# Minibinder mutations against a Nanohaloarchaea dihydrofolate reductase

Target, dihydrofolate reductase from Candidatus Nanohaloarchaea: MKKIIIAAMDEENAIGKKGEIPWHYPEDLKHFKEKTTGHSVLMGRKTYLSLPEGFRPLPDRENIVLTRSNPNLDGSVKIVNSLDEAYESAENEKLFIAGGASVYEQTLNDADKMILTRVPGNHDGDTFFPEWNEENWELESRREEKELVFEEFTHKN

Starting binder, 88 residues: QEEEEEESESKEEAEKLEERLAQLIERLERRLEAARAAGSSKADELEKKLKEAKKLFIVFFLGYDSSEKAREAVEELLERFKDIVEDD

Here is the predicted structure of the unmutated complex.
């Protein structure tokens, strides 16, 4: 099983503002859907609950929520209390780690790959992608699409 | 073949709704900017409408774009906000 971080961030590495994504780029959302469909997606509780009620879990992929509590969430979501439980219980070849910031930080050293979307500008975010040591990662591909840059990194060991 | 035609028609319908929803968001952003510049009391109402449209935009593209439920939600939103969609 490959563990793959997937994230979008602005030029200041912001990933959110007041619990929301402060930009709207359909290309990034389509990219996320194309990468994650048919696989497993790990989210923190706040990230999962940021999806509008009635439109969660995300369709056509296994939704896994990392939380220490056992809330009554939507019936088809898998609730795990630890990363080890998430990694052991994921049913697909790829486990995409889709945030939030705490989940990204906890999984940086475990991930095999990162798929990053670079969003232009400063969106005055209050939540940021964690610092990471670029020397431990090899850039495998980079492509531009309209205003966005999509990058893929592989973990060196 | 018939299954492929139905899928193609569904994608065409989703693309048209995508375009209309994007246009609504753009028009809401312009009206909100104008209302703020004018000090209009309408800014709060426009901001709420914009947030609603953006949330639906996100879920539509995350995998609900082929969903009848999501298409109906977008159509209902567009109808409720038709004065914004059709006035320009």
């Amino acid at each position: 099983m490959k563990k793959i971080i997937i994230a979008a961030m602005d030029e200041e590495n912001a990933i959110g503002k007041k619990g929301e994504i402060p930009w709207h780029y359909p290309e990034d959302l389509k990219h996320f859907k194309e990468k994650t469909t048919g696989h497993s997606v790990l989210m923190g509780r706040k990230t999962y609950l940021s999806l509008p009620e009635g439109f969660r879990p995300l369709p056509d992929r296994e939704n896994i929520v990392l939380t220490r509590s056992n809330p009554n969430l939507d019936g088809s979501v898998k609730i795990v209390n630890s990363l080890d439980e998430a990694y052991e219980s994921a049913e697909n070849e790829k486990l995409f780690i889709a945030g939030g910031a705490s989940v990204y930080e906890q999984t940086l050293n475990d991930a095999d790959k990162m798929i990053l979307t670079r969003v232009p500008g400063n969106h005055d975010g209050d939540t940021f992608f964690p610092e990471w040591n670029e020397e431990n990662w090899e850039l495998e591909s980079r492509r531009e699409e309209k205003e966005l840059v999509f990058e893929e990194f592989t973990h060196k060991n | 073949q018939e299954e492929e035609e139905e899928e193609s028609e569904s994608k065409e319908e989703a693309e048209k709704l995508e375009e209309r929803l994007a246009q609504l968001i753009e028009r809401l952003e312009r009206r909100l900017e104008a209302a703020r510049a004018a000090g209009s009391s309408k800014a709060d109402e426009l901001e709420k409408k914009l947030k609603e449209a953006k949330k639906l935009f996100i879920v539509f593209f995350l995998g609900y774009d082929s969903s009848e439920k999501a298409r109906e939600a977008v159509e209902e939103l567009l109808e409720r906000f038709k004065d914004i969609v059709e006035d320009d």

The binder has three helices. Its second helix and the loop after it lie across a helical stretch of the target (Pro26, Leu29, Lys30, Phe32, Lys33) and a target loop running from Pro52 through Phe55 to Arg61. The structures here are computed rather than measured, so every effect on binding is a prediction.

All mutations are in the binder. Each variant is made from, and compared with, the template: the best design so far, initially the starting binder.

## Variant 1: Gly63 to Ile, Asp65 to Trp, Ala70 to Leu

In the binder's loop, Gly63 only grazes the target, while Asp65 forms a salt bridge with target Lys33. Ala70, on helix 3, rests against target Phe55.

Our model estimates that these mutations diminish binding. The variant cannot be placed reliably on the target. All three side chains grow and the bridging charge disappears, so crowding or lost attraction could be responsible.

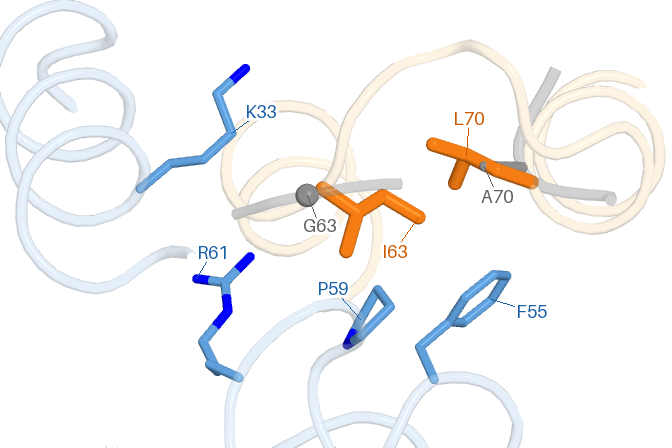
Gly63 to Ile and Ala70 to Leu near target Lys33, Phe55, Pro59 and Arg61, with old side chains gray, new ones orange and target residues blue. In every panel, a dashed line is a polar contact in that particular model; the description keeps to bonds found in a majority of the models.

## Variant 2: Ile58 to Leu, Leu62 to Asn, Asp65 to His

On helix 2, Ile58 touches target Leu29. Leu62 sits against target Leu29, Phe32 and Leu58 and makes a backbone hydrogen bond with target Arg61. Asp65 pairs with target Lys33.

The mutations leave the design a weaker predicted binder, with an uncertain position on the target. Short, polar Asn may suit the hydrophobic patch poorly, and His cannot replace Asp's negative charge.

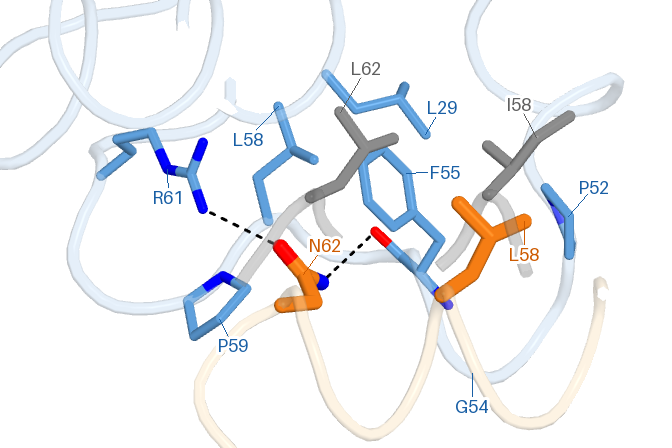
Leu62 to Asn and Ile58 to Leu near target Leu29, Phe55, Leu58 and Arg61.

## Variant 3: Lys55 to Glu, Phe61 to Trp, Asp65 to Glu, Lys69 to Tyr

Lys55 brushes target Pro52, Phe61 covers target Pro26, Leu29 and Lys30, and Asp65 bridges to target Lys33. Lys69 lies against target Gly54 and Phe55 and hydrogen-bonds to the former's backbone.

For binding to the target, this set is predicted to be detrimental. No dependable binding arrangement emerges. Trp may be too bulky at position 61, though any of the four could be at fault.

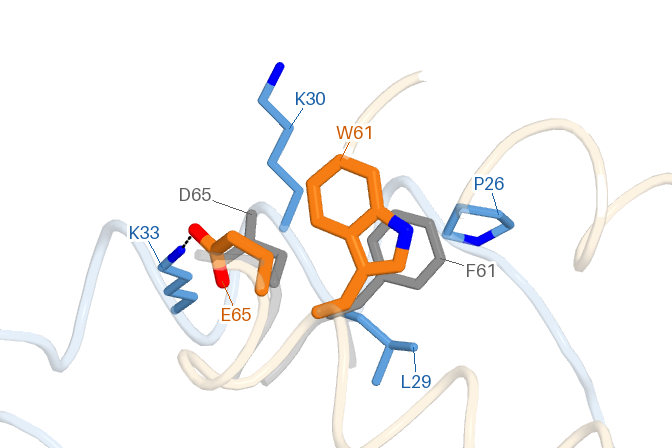
Phe61 to Trp and Asp65 to Glu near target Pro26, Leu29, Lys30 and Lys33.

## Variant 4: Lys55 to Ala, Val59 to Ala, Leu62 to Lys

All three sit on helix 2. Lys55 skims target Pro52, Val59 contacts target Pro52 and Phe55, and Leu62 occupies the hydrophobic patch around target Phe32.

Our model estimates that the mutations boost binding, and this variant becomes the template. Ala55 settles against target Pro52, and Ala59 keeps Val's partners. Lys62 retains target Leu29, Phe32 and the backbone bond, but not target Leu58. Binder Ala73 takes up contact with target Phe55, while binder Lys69 loses it, along with its hydrogen bond. Smaller side chains may let the helix sit closer, although their individual contributions are unknown.

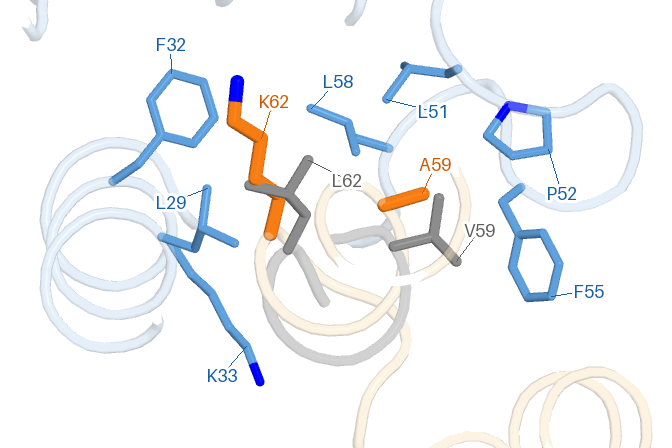
Leu62 to Lys and Val59 to Ala near target Leu29, Phe32, Pro52 and Phe55.

## Variant 5: Ile58 to Leu

In the template, Ile58 nestles against target Ile21 and Leu29.

The swap leaves the design a much weaker predicted binder, whose placement is unreliable. Leu is the same size as Ile but branches farther from the backbone, so shape seems to matter, at least with this template's neighbouring residues.

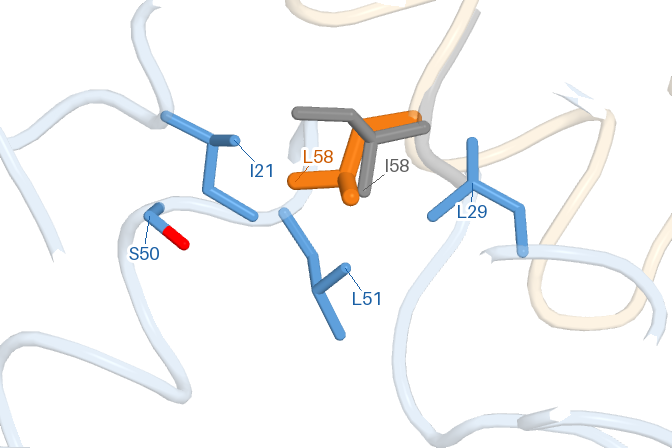
Ile58 to Leu near target Ile21, Leu29, Ser50 and Leu51.

## Variant 6: Phe61 to Gly

The Phe61 ring, on helix 2, lies over target Leu29 and Lys30.

For binding to the target, the mutation is predicted to be beneficial, and it joins the template. Gly61 hardly reaches the target. Binder Lys62 gains target Leu58 and binder Lys69 regains target Phe55, while binder Glu18 loses its salt bridge with target Lys30 and binder Ala59 leaves target Phe55. Gly usually destabilizes a helix, but removing the ring may let the neighbouring residues seat better.

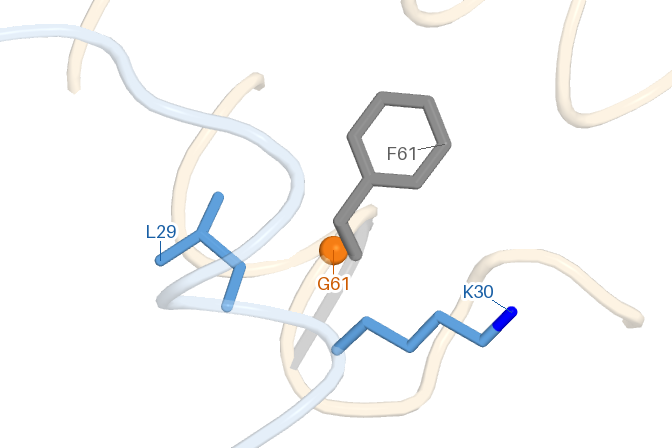
Phe61 to Gly beside target Leu29 and Lys30.

## Variant 7: Lys42 to Glu, Lys62 to Leu, Tyr64 to Asn

Lys42 has no lasting contact with the target, and Lys62 lies on target Leu29, Phe32 and Leu58. Tyr64, in the loop, spans target Phe55, Pro57 and Pro59 and hydrogen-bonds to that Pro57's backbone.

Our model estimates that the mutations sharply diminish binding. Glu42 stays clear of the target, and Leu62 keeps Lys's partners. Asn64 loses target Pro57 and bonds to the backbone of target Phe55 instead. That shortened reach is a plausible cause.

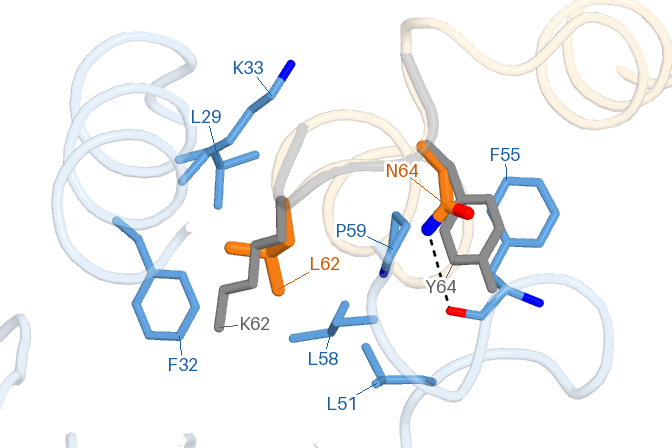
Lys62 to Leu and Tyr64 to Asn near target Leu29, Phe32, Phe55 and Pro59.

## Variant 8: Lys62 to Leu

Lys62 contacts target Leu29, Phe32 and Leu58, with a backbone hydrogen bond to target Arg61.

This reversion leaves the design a weaker predicted binder. Leu62 preserves all those contacts, so they do not explain the drop. Target Phe55 gains binder Ala59 and loses binder Lys69, hinting at a small shift in seating.

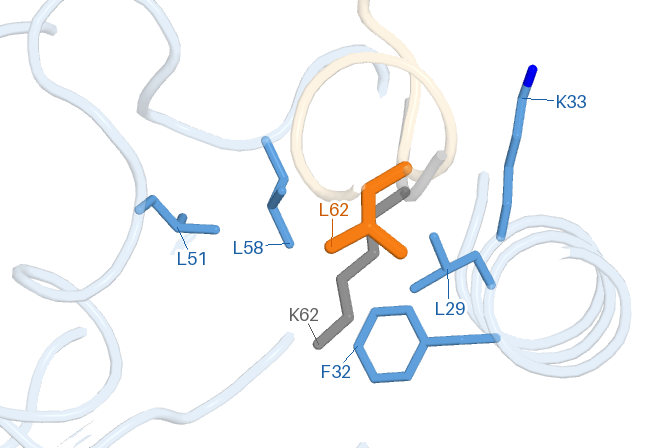
Lys62 to Leu near target Leu29, Phe32, Lys33 and Leu58.

## Variant 9: Glu47 to Lys, Lys62 to Glu, Tyr64 to His, Asp65 to Glu

Glu47, on helix 2, is in marginal contact with target Lys18. Lys62 covers the patch around target Phe32, Tyr64 lies along the target's Phe55 loop, and Asp65 pairs with target Lys33.

For binding to the target, the combination is predicted to be strongly detrimental. The model finds no convincing placement. A carboxylate on the hydrophobic patch and a smaller ring at position 64 are both possible reasons.

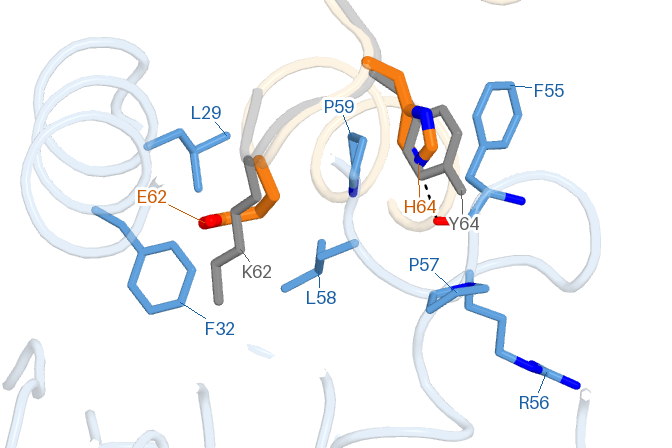
Lys62 to Glu and Tyr64 to His near target Leu29, Phe32, Phe55, Pro57 and Pro59.

## Variant 10: Tyr64 to Asn

Tyr64 rests on target Phe55, Pro57 and Pro59 and bonds to the target backbone at Pro57.

Our model estimates that this mutation alone diminishes binding. Asn64 still touches target Phe55 and Pro59, but its hydrogen bond moves to the backbone of target Phe55, which loses contact with binder Lys69. Aromatic rings stack well on prolines, and a small amide probably cannot replace that surface.

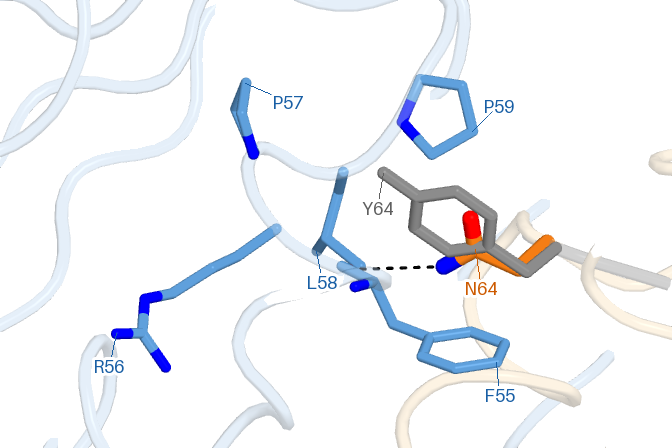
Tyr64 to Asn near target Phe55, Pro57 and Pro59.

## Variant 11: Glu26 to Lys, Leu56 to Ile, Ala70 to Met

Glu26, on helix 1, touches and hydrogen-bonds to target His24. Leu56 and Ala70 both contact target Phe55.

The mutations leave the design a far weaker predicted binder. Lys26 loses the bond and scarcely meets target His24. Ile56 adds target Pro52 and Met70 adds target Pro59, but binder Ala59 loses target Pro52 and binder Glu18 loses target Pro26. The missing bond, or displacement by the reshaped side chains, may outweigh the added packing.

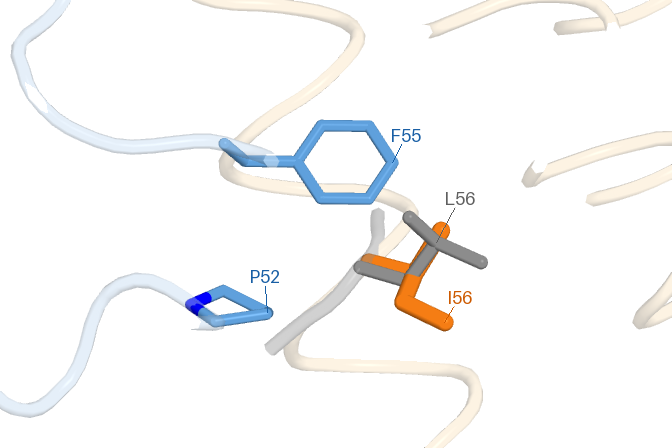
Leu56 to Ile beside target Pro52 and Phe55.

## Variant 12: Glu18 to Val, Phe57 to Tyr, Ile58 to Leu, Val85 to Leu

Glu18, on helix 1, touches target Pro26. On helix 2, Phe57 contacts target His24, Pro26 and Leu29, and Ile58 contacts target Ile21. Val85, on helix 3, is away from the interface.

For binding to the target, this set is predicted to be beneficial, and all four mutations enter the template. Tyr57 gives up target Pro26 but gains a hydrogen bond to the backbone of target Tyr25. Val18 stays on target Pro26, joined by binder Ala22, and binder Glu29 meets target His24. Leu58 makes only glancing contact, and Leu85 no steady contact.

The new bond and a more hydrophobic cover for the proline could explain the gain, though neither is tested alone. Leu58 fares badly in variant 5, so its effect apparently depends on its surroundings, perhaps including the room left by Gly61.

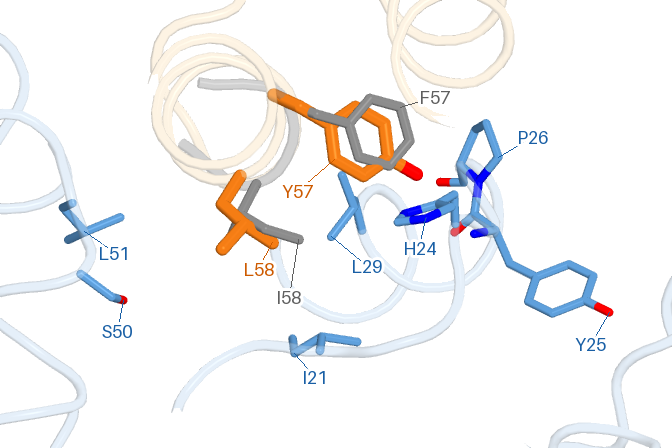
Phe57 to Tyr and Ile58 to Leu near target Ile21, His24, Tyr25, Pro26 and Leu29.

## Variant 13: Glu9 to Arg, Lys62 to Leu, Ser67 to Asn

Glu9 and Ser67 make no consistent target contact. Lys62 remains on target Leu29, Phe32 and Leu58.

Our model estimates that the mutations barely change binding, and the template stays. Arg9 and Asn67 remain off the interface, and Leu62 matches Lys's contacts. Binder Leu58 gains target Leu29 and Pro52, which might offset the cost seen in variant 8.

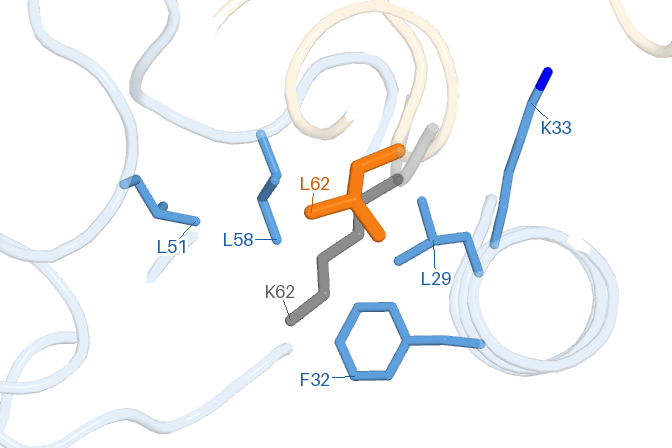
Lys62 to Leu near target Leu29, Phe32, Leu51 and Leu58.

## Variant 14: Glu7 to Lys, Lys16 to Val, Tyr64 to Asn

Glu7 and Lys16, on helix 1, do not engage the target. Tyr64 now touches target Phe55, Arg56, Pro57 and Pro59, with hydrogen bonds to the target backbone at Arg56 and Pro57.

The mutations leave the design a much weaker predicted binder. Lys7 and Val16 make no steady contacts. Asn64 loses target Arg56 and Pro57, binder Lys62 loses target Leu58, and binder Lys69 loses target Phe55. The missing ring is the likeliest cause.

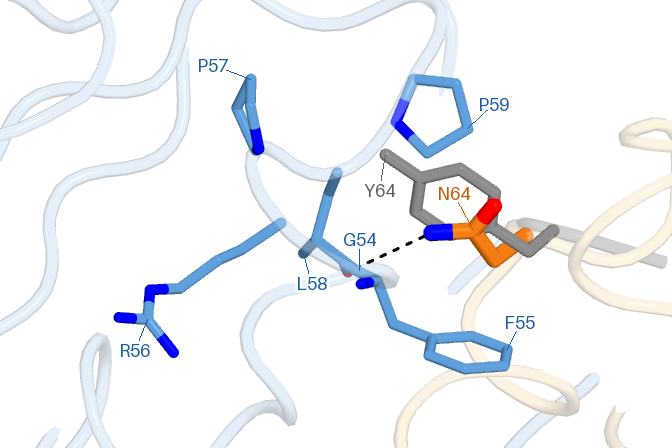
Tyr64 to Asn near target Phe55, Arg56, Pro57 and Pro59.

## Variant 15: Tyr64 to Asn

Tyr64 again starts out stretched along the target loop, bonded to its backbone at Arg56 and Pro57.

For binding to the target, the single mutation is predicted to be strongly detrimental. Asn64 reaches only target Phe55 and Pro59, bonding to the former's backbone. The penalty exceeds that in variant 10, perhaps because Tyr64 holds more of the loop in this template.

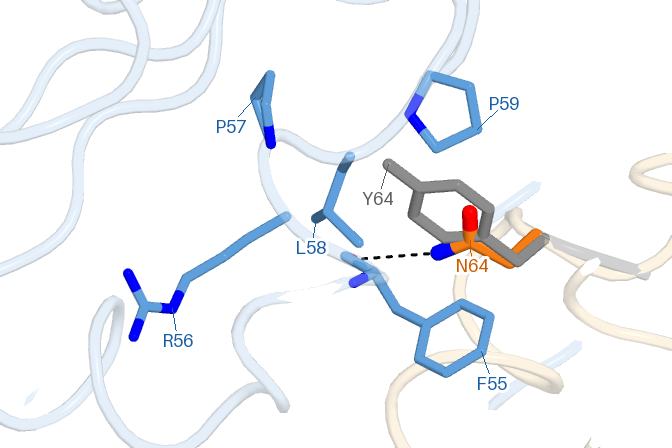
Tyr64 to Asn beside the target loop from Phe55 to Pro59.

## Variant 16: Ser66 to Asp

Ser66 sits in the binder's loop without steady target contact.

Our model estimates that the mutation leaves binding about the same, and it is not carried forward. Asp66 also finds no partner, which probably explains the lack of effect.

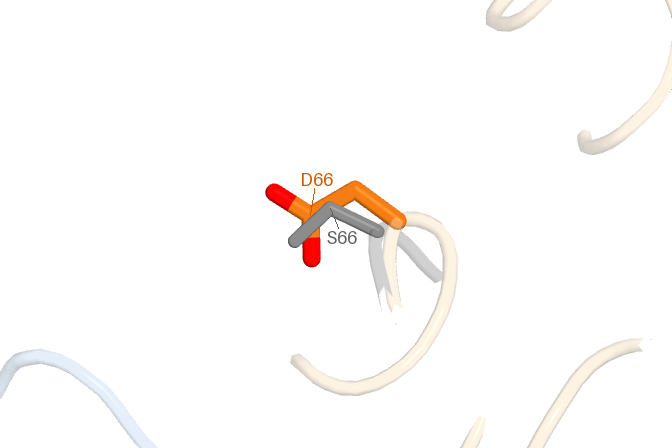
Ser66 to Asp, with no target residue close enough to be drawn.

## Variant 17: Lys54 to Leu, Ala59 to Asn, Lys69 to Met, Ala70 to Tyr

Lys54, on helix 2, forms a salt bridge with target Glu20, and Ala59 touches target Pro52. Lys69 and Ala70 rest on target Phe55.

The mutations leave the design a far weaker predicted binder, with no trustworthy placement. Leu cannot form the salt bridge, and Asn and Tyr may overfill spaces that suit Ala.

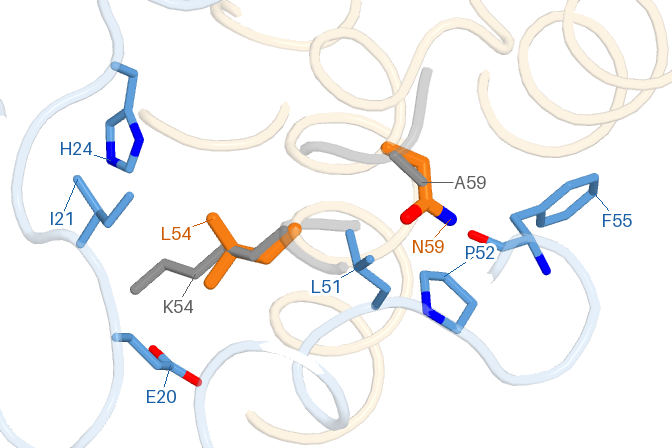
Ala59 to Asn and Lys54 to Leu, overlaid on the template's pose, near target Glu20, Pro52 and Phe55.

## The final design and the target's preferences

Variant 12 is the best design overall. It combines the mutations of variants 4, 6 and 12, is predicted to bind far better than the starting binder, and has a confidently modelled interface.

Final binder: QEEEEEESESKEEAEKLVERLAQLIERLERRLEAARAAGSSKADELEKKLKEAKALYLAFGKGYDSSEKAREAVEELLERFKDILEDD

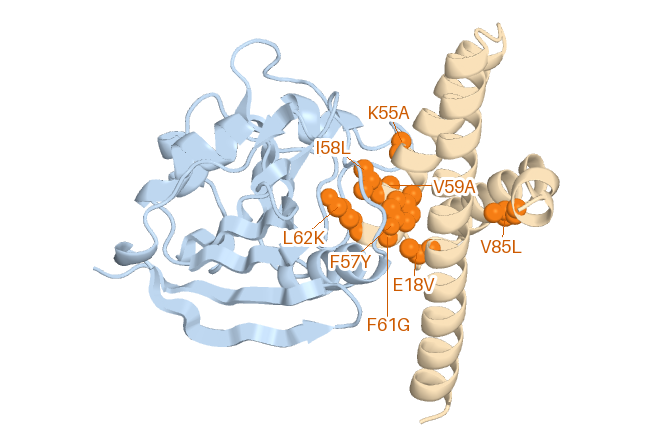
The final complex, with the target pale blue, the binder pale orange and side chains that differ from the start as orange spheres.

The predictions most clearly favor Tyr at binder position 64, where it packs along the target's Phe55 to Pro59 loop and bonds to its backbone. Around target Pro52 and Phe55, they favor compact residues at binder positions 55, 59, 70 and 73, alongside Leu56 and Lys69. Position 62 suits a side chain with a substantial hydrocarbon portion against target Leu29, Phe32 and Leu58, with Lys doing at least as well as Leu. Position 61 does better as Gly than as Phe.

The best predicted design also places binder Tyr57 against target His24 and the backbone of target Tyr25, and binder Val18 on target Pro26. Salt bridges join binder Asp65 to target Lys33, binder Glu15 to target Lys30, and binder Lys51 and Lys54 to target Glu20. None of these is tested in isolation.

The predictions argue against shrinking Tyr64, and show that even Ile to Leu at position 58 can be costly in some settings. More tentatively, since the evidence comes from combined mutations, they disfavor bulk at position 70, Asn or Glu at position 62, and replacing Asp65.